# Editing a minibinder against a DP-EP family protein

The target, a DP-EP family protein from *Luteibacter anthropi*: MSHIEVTLTVVETGSVHATQGFRKTRDEKYHYKFDPEIVNVTECNTTVRYQLVKECSQKGYTVANLYATPNTQLSEPTVGECGSYIEVTHSNTHQCLLSVLVTVNDSEKGLAQCDPQMTNDPPPGGF

The starting minibinder, 71 residues long: ESLYKRVVRRLVNSYLAKGYSFMDTYRILKKRKDPNDPNIIVLRLDGRPYRMEKRDFYKYMVEIQLELAAQ

In silico complex, binder last:
């Protein structure tokens, strides 16, 4: 069973020194960074985990949901222990670029909407 | 809408018109990295270079894929 881990860092706007790779949420309340920035799924039935960094979990941030378009190759998301991560399984049956949205609760200020990217690349003829 | 996304769309449409698939177009365009910074994609349209972060290039490609699928 193939597994890809993506780390997610979320900080409040104005609480961090300038750092490379961060993007602002649409409401401009948060900055976020995914590492890696783009996931390329190459194996069938690959689990992709979006894991909050320890510092975010310690501040009480939790992952709420994952949305994808198109989503026909993704399982329903599963939220991990204490909301520290969210996982999906990618069947990887046909080549596609996916738009993904991961939402993160900040119990004091609401919801950070974070946009990672994902693509998949099965072998010709499939698995 | 970003000027850079419009540049990417024009290039995608040009490759599609020549018979390339969308995914082949993606593979071709993603290789056009700045030799001094692998996180920068440099695309040429009408003789002009357009520099964009790899992440932004990918975002535009995903959006264009969705636009084409809606046709």
């Amino acid at each position: 069973m193939s597994h890809i881990e993506v780390t997610l860092t979320v900080v409040e706007t104005g609480s961090v020194h300038a750092t490379q790779g961060f993007r602002k949420t649409r409401d401009e309340k948060y900055h976020y960074k995914f590492d890696p920035e783009i996931v390329n799924v190459t194996e069938c039935n690959t689990t992709v985990r979006y894991q909050l960094v320890k510092e975010c979990s310690q501040k009480g941030y939790t992952v709420a949901n994952l949305y994808a378009t198109p989503n026909t190759q993704l399982s329903e998301p599963t939220v991990g222990e204490c909301g520290s991560y969210i996982e999906v399984t990618h069947s990887n049956t046909h080549q596609c670029l996916l738009s993904v949205l991961v939402t993160v609760n900040d119990s004091e200020k609401g919801l950070a909407q974070c946009d990672p990217q994902m693509t998949n690349d099965p072998p010709p003829g499939g698995f | 809408e970003s000027l850079y996304k419009r540049v990417v769309r024009r290039l995608v449409n040009s490759y599609l018109a020549k018979g390339y698939s969308f995914m082949d177009t993606y593979r071709i365009l993603k290789k056009r990295k700045d030799p001094n910074d692998p996180n920068i994609i440099v695309l040429r349209l009408d003789g002009r270079p357009y520099r964009m972060e790899k992440r932004d290039f990918y975002k535009y490609m995903v959006e264009i894929q969705l636009e084409l699928a809606a046709q």

The site centers on target Leu97, a hydrophobic residue in a strand. Binder Phe22, Met23 and Tyr26 in helix 2 gather around it, together with Tyr58, Val62 and Gln65 in helix 3. Nearby, binder Arg27 forms a hydrogen bond with target Gln95 and a salt bridge with target Asp121.

All structures and binding effects here are computed, and none is measured. Each step edits the parent, the best binder so far, and edits carry forward only when the variant surpasses it.

## Helix 3 and the central strand

Step 1 changes Phe22 to Met and Tyr58 to Asp. Both rings lie against target Leu97, and Tyr58 also covers target Gln117, Met118 and Thr119, hydrogen bonding to the Met118 backbone. The modelled interface deteriorates, and the binder can no longer be placed reliably. A short, charged aspartate probably suits this partly hydrophobic surface poorly, although either edit could be responsible.

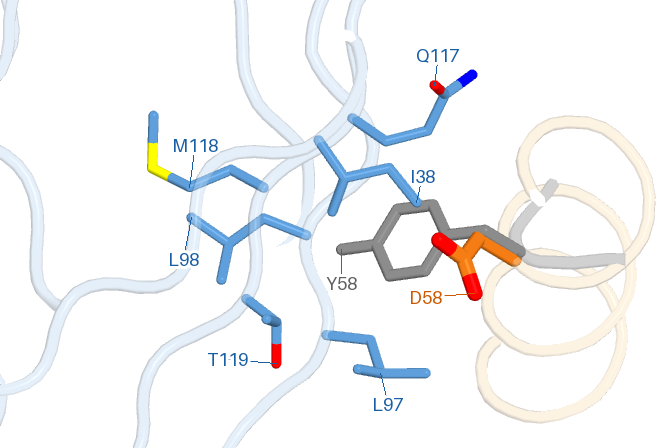
Tyr58 to Asp, overlaid on the parent's pose, with the old side chain gray, the new one orange, and target residues including Leu97, Gln117 and Met118 blue. Dashes in these pictures mark polar contacts in a single prediction; a bond that most other predictions lack is treated as absent in the text.

Step 2 changes Glu53 to Ile and Gln65 to Met. Glu53, in strand 2, has no lasting target contact, while Gln65 touches target Leu97 and hydrogen bonds to its backbone. Predicted affinity decreases, and the binding position becomes uncertain. Methionine has roughly glutamine's length but lacks its amide, so the lost hydrogen bond is a plausible cause.

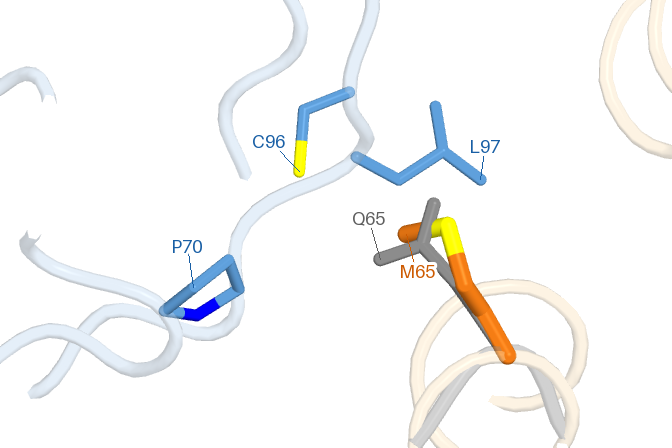
Gln65 to Met, overlaid on the parent's pose beside target Pro70, Cys96 and Leu97.

Step 3 swaps neighbors, Gln65 to Leu and Leu66 to Gln. Gln65 holds the target Leu97 backbone, and Leu66 grazes target Thr69, Pro70 and Ser99. The variant is inferior by the score, with no dependable docking. An amide moved one position along a helix points in another direction and probably cannot do the same job.

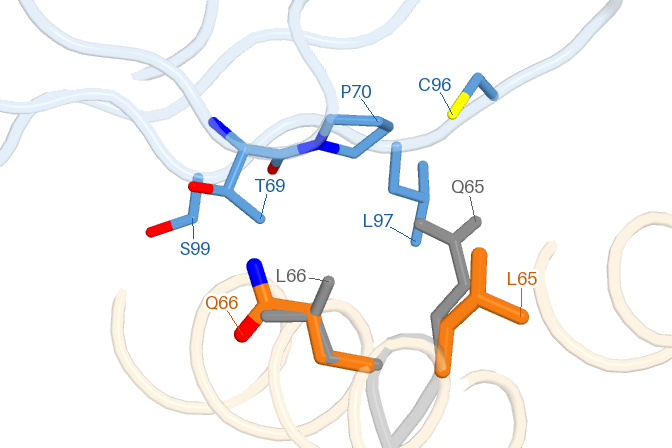
Gln65 to Leu and Leu66 to Gln, overlaid on the parent's pose near target Thr69, Pro70, Leu97 and Ser99.

## Helix 2 beside target Gln95

Step 4 changes Met23 to Arg and Glu53 to Asp. Met23 rests against target Gln95 and Leu97, whereas Glu53 has no stable partner there. Predicted affinity is about the same, and the parent stays. Binder Arg23 keeps the target Gln95 contact but exchanges Leu97 for a salt bridge with Asp121, and binder Lys54 pairs with target Glu37. The new charge pairs may simply offset the lost hydrophobic contact.

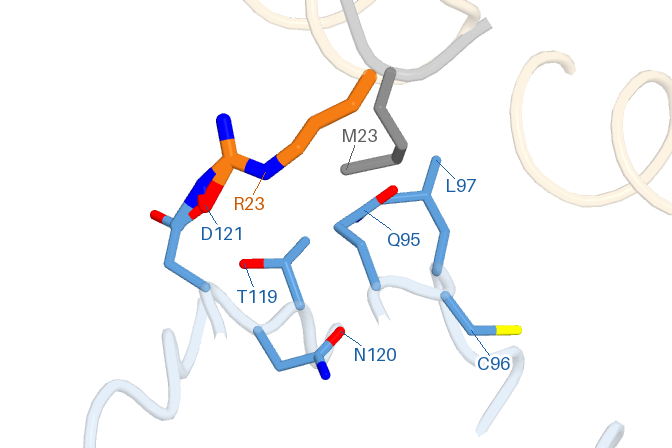
Met23 to Arg, with target Gln95, Leu97 and Asp121.

Step 5 changes Met23 to Trp, at the same contact with target Gln95 and Leu97. The calculation has no clear preference, so the edit is not kept. Tryptophan retains both partners and also reaches target Cys96 and Asp121. There seems to be room for a large ring, but little reward for it.

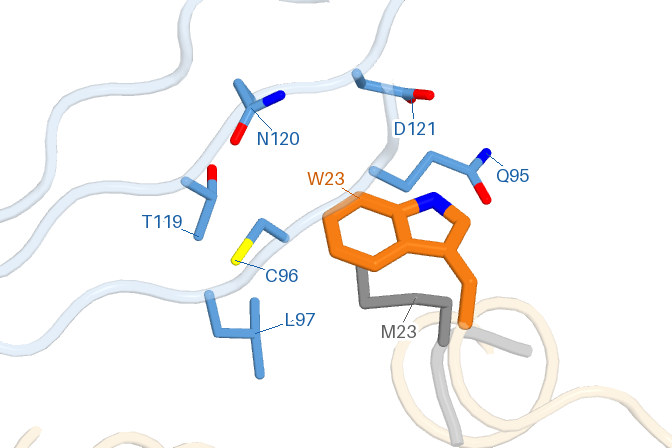
Met23 to Trp, with target Gln95, Cys96, Leu97 and Asp121.

## Helix 3 and strand 1

Step 6 changes Lys54 to Tyr and Gln65 to Val. Lys54 only brushes target Ile38, while Gln65 bonds to the target Leu97 backbone. The variant is predicted to bind more weakly and finds no well-defined position. Valine is short, nonpolar and unfavorable in helices, which could explain the loss, but the tyrosine may contribute.

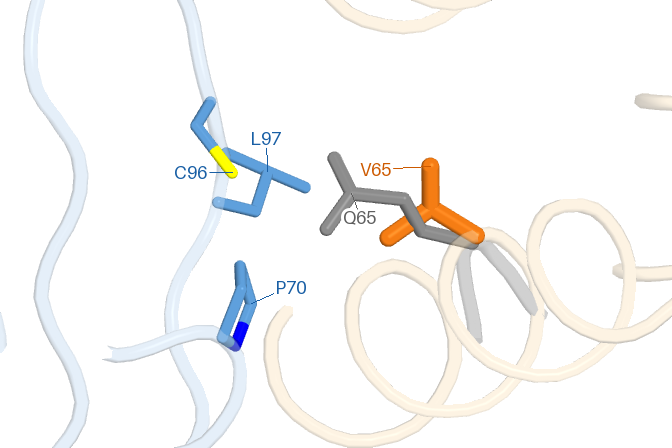
Gln65 to Val, overlaid on the parent's pose beside target Pro70, Cys96 and Leu97.

Step 7 changes Leu45 to Tyr, at a strand 1 position without persistent target contact. The modelled interface is essentially unchanged, and leucine stays. Tyrosine also fails to engage the target, which probably explains the indifference.

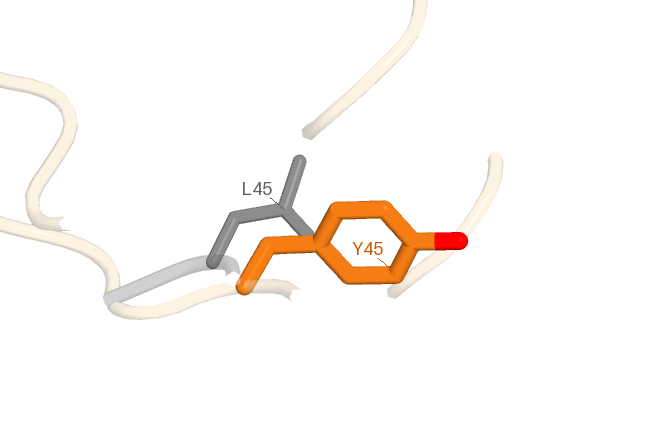
Leu45 to Tyr, with no target residue near enough to draw.

Step 8 changes Asp56 to Glu and Gln65 to Glu. Of the original pair, only Gln65 steadily touches the target, at Leu97. The calculation disfavors the variant and leaves its placement unresolved. Glutamate has nearly glutamine's shape, but its charged side chain cannot donate a hydrogen bond. This suggests that position 65 needs the amide itself, though the edit is not isolated.

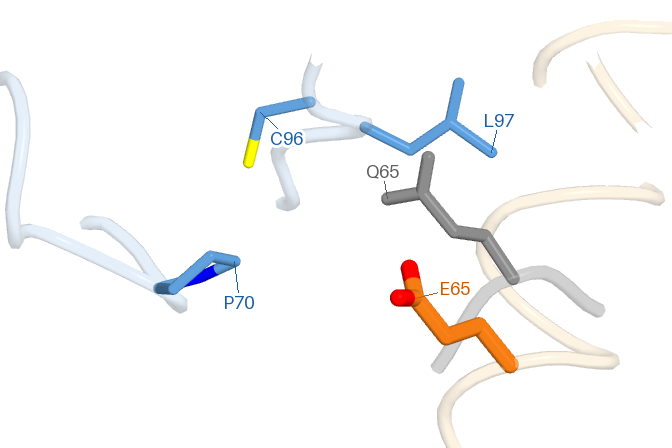
Gln65 to Glu, with target Pro70, Cys96 and Leu97.

## Polar and hydrophobic contacts of helices 2 and 3

Step 9 changes Arg27 to Lys, replacing the partner of target Gln95 and Asp121. Predicted affinity holds about level, and arginine is retained. Lysine touches target Gln95 without the hydrogen bond or the Asp121 salt bridge, and binder Gln65 loses its backbone bond too. The contacts do not explain why these losses cost so little, which cautions against treating any one bond as essential.

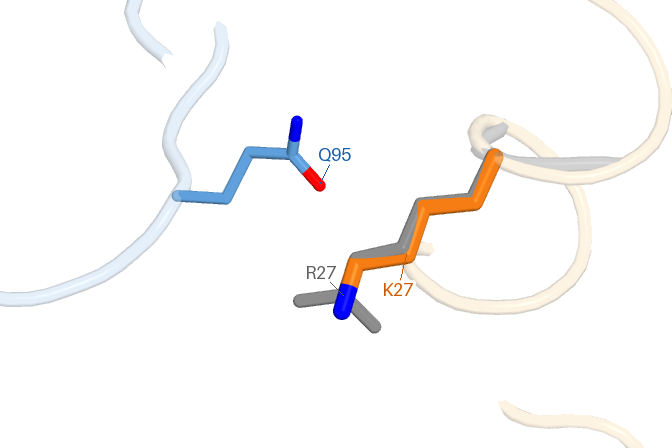
Arg27 to Lys beside target Gln95, with the parent overlaid on the new pose.

Step 10 changes Asp56 to Trp and Tyr58 to Asn. Asp56 has no regular target partner, while Tyr58 spans target Leu97 and Gln117 through Thr119. The modelled interface deteriorates, and no convincing arrangement emerges. As in step 1, a small polar residue at 58 may offer too little nonpolar surface, although the bulky tryptophan could also interfere.

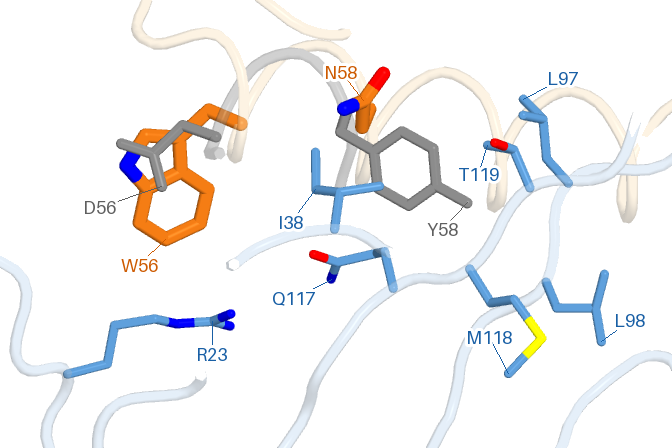
Tyr58 to Asn and Asp56 to Trp, with target residues including Arg23, Ile38, Leu97 and Gln117.

Step 11 changes Lys30 to Arg in helix 2, where lysine makes no sustained target contact. Predicted affinity increases, and this variant becomes the parent. Arg30 forms a salt bridge with target Asp121, while binder Arg27 gives up that bridge and settles against target Gln95. Binder Gln65 loosens its contact with target Leu97. Since the charge is unchanged, the gain probably comes from arginine's longer reach and broader hydrogen-bonding group.

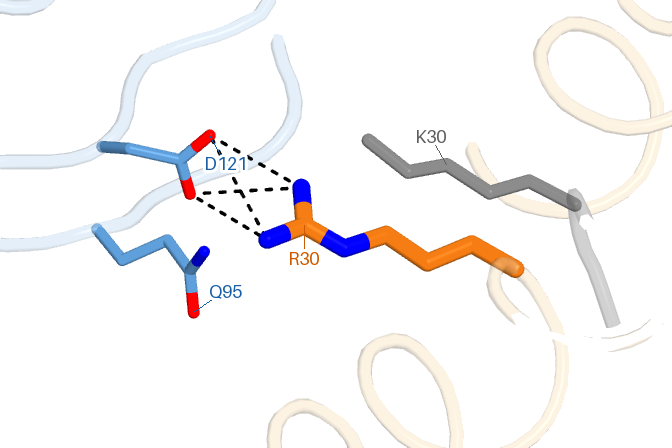
Lys30 to Arg, with target Gln95 and Asp121.

Step 12 changes Tyr58 to Ile and Val62 to Ile. In this parent, Tyr58 lies against target Gln117, and Val62 against target Leu98 and Ser99. The variant is superior by the score, and both edits carry forward. Ile58 reaches target Ile38, Gln117 and Thr119, while Ile62 keeps valine's partners. Position 58 evidently needs neither a ring nor a hydroxyl. The isoleucines may fit the strands more snugly, but their contributions cannot be separated.

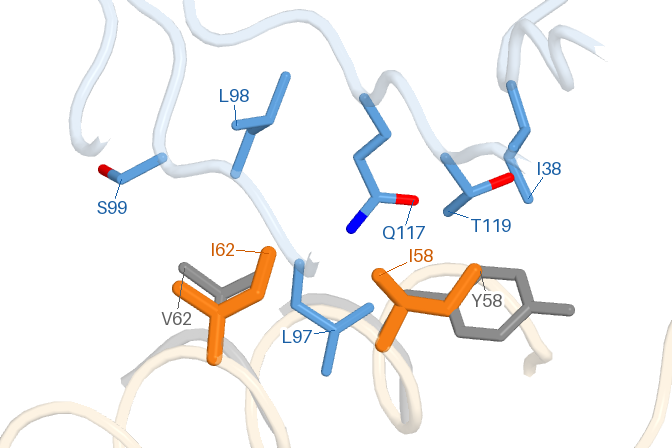
Tyr58 to Ile and Val62 to Ile, with target Ile38, Leu98, Ser99, Gln117 and Thr119.

## The edge at target Asp121

Step 13 changes Arg30 to Asn and Lys54 to Leu. Arg30 pairs with target Asp121, and Lys54 now leans on target Ile38. Predicted affinity decreases sharply. Asn30 has no stable target contact, while Leu54 still meets Ile38. The broken salt bridge is a likely contributor, though both edits remove positive charge and either could matter.

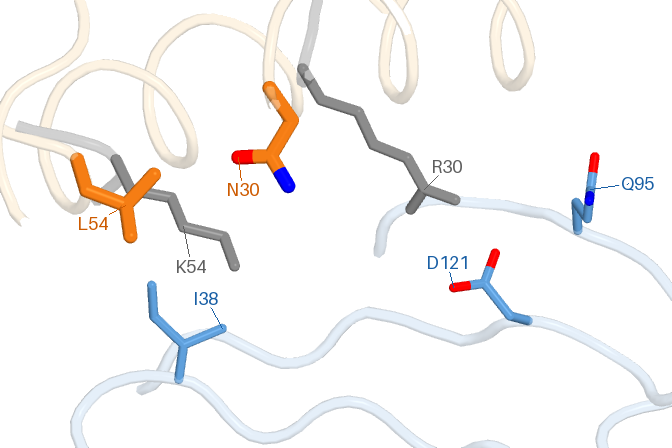
Lys54 to Leu and Arg30 to Asn, with target Ile38, Gln95 and Asp121.

Step 14 changes Arg27 to Tyr and Arg30 to Leu, replacing the hydrogen-bond partner of target Gln95 and the salt-bridge partner of target Asp121. The variant is strongly disfavored by the calculation, which cannot settle on a bound position. Neither replacement is positive, so the target's acidic edge probably goes unmatched.

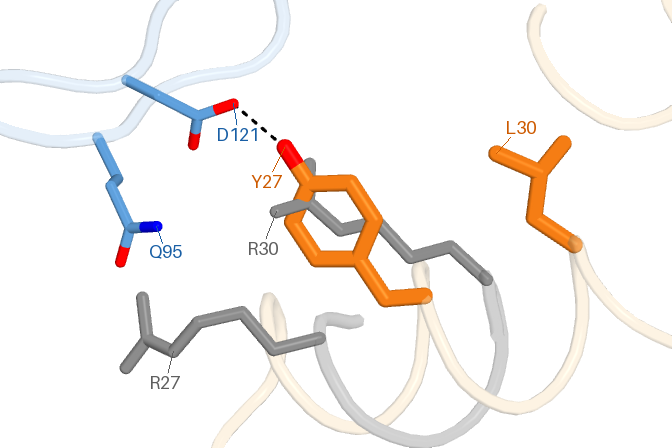
Arg27 to Tyr and Arg30 to Leu, with target Gln95 and Asp121.

## Target Leu97 and its flanks

Step 15 changes Gln65 to Val alone. In this parent the glutamine makes only glancing contact with target Leu97. The variant is predicted to bind far more weakly, and its placement is unreliable. Here the loss belongs to position 65, although so light a contact does not explain its size. Every variant lacking this glutamine has lost ground, suggesting that a long, neutral amide suits the target's backbone even when the hydrogen bond is not always present.

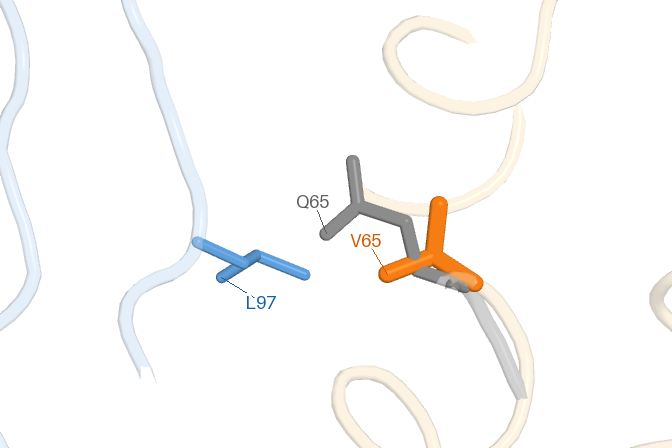
Gln65 to Val, overlaid on the parent's pose beside target Leu97.

Step 16 changes Met23 to Leu and Lys54 to Arg. Met23 touches target Gln95, Cys96 and Leu97, and Lys54 touches target Ile38. The modelled interface improves greatly, and both edits enter the parent.

The binder shifts, with Leu23 meeting target Gln95, Leu97 and Thr119. Arg54 forms a salt bridge with target Glu37, hydrogen bonds to target Gln117, and lies against target Arg23 despite their like charges. Binder Tyr26 gains contact with target Thr119. Binder Arg27 leaves target Gln95, bonds to target Asn40, and takes over the Asp121 bridge from binder Arg30. Arginine's ability to engage several partners and leucine's compact shape may both favor this seating, but neither edit can be credited alone.

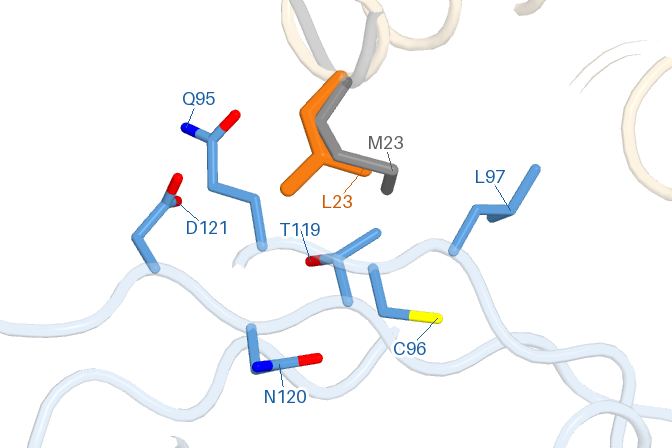
Met23 to Leu near target Gln95, Leu97 and Thr119, with the previous parent overlaid on the new pose.

Step 17 changes Leu23 to Tyr and Arg55 to Ile. Leu23 sits against target Gln95, Leu97 and Thr119. Arg55, in helix 3, pairs with target Asp115, bonds to the target Lys24 backbone, and rests against the like-charged target Arg26. The variant is far inferior by the score, with no trustworthy binding position. Isoleucine cannot reproduce those polar bonds, and tyrosine may crowd the shifted interface, although tryptophan was tolerated at 23 before the shift.

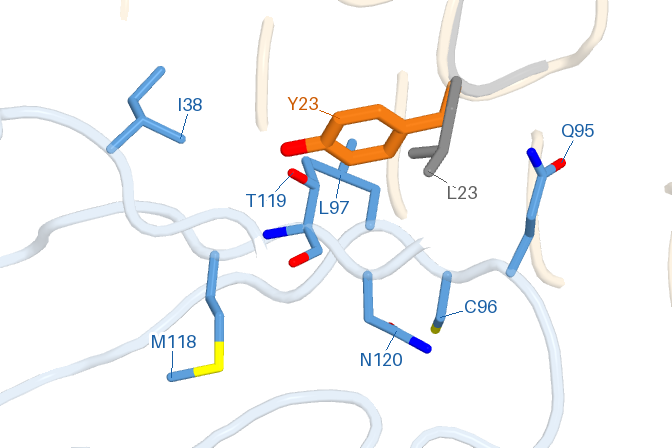
Leu23 to Tyr, overlaid on the parent's pose near target Gln95, Leu97 and Thr119.

## The whole interface

The best design comes from step 16 and is predicted to bind far more tightly than the start, with a confidently modelled interface. It carries Met23 to Leu, Lys30 to Arg, Lys54 to Arg, Tyr58 to Ile and Val62 to Ile.

Its sequence: ESLYKRVVRRLVNSYLAKGYSFLDTYRILRKRKDPNDPNIIVLRLDGRPYRMERRDFIKYMIEIQLELAAQ

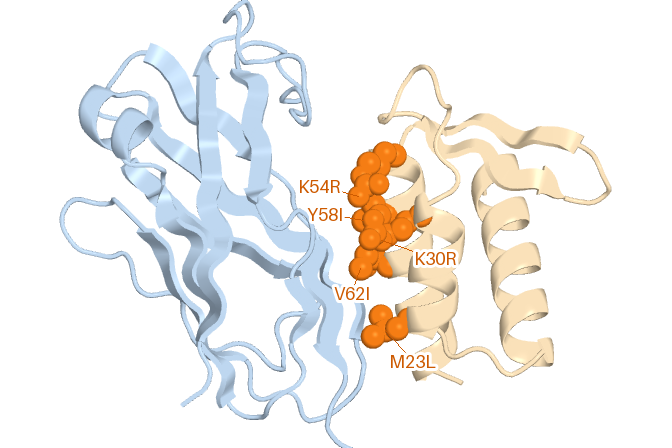
The final complex, with the target pale blue, the binder pale orange, and side chains that differ from the start as orange spheres.

The predictions favor a hydrophobic center, with binder Phe22, Leu23, Tyr26 and Ile62 around target Leu97 and binder Ile58 against target Gln117. Beside it they favor glutamine at binder position 65, within reach of the target Leu97 backbone.

At the edges they favor arginines facing acidic residues: binder Arg27 with target Asp121, binder Arg54 with target Glu37, and binder Arg55 with target Asp115. Arginine is also preferred at binder position 30, although it ends up against target Ile38.

The clearest change to avoid is replacing Gln65. On the less direct evidence of paired edits, the predictions also disfavor small polar residues at binder position 58 and the removal of positive charge from the binder's edges.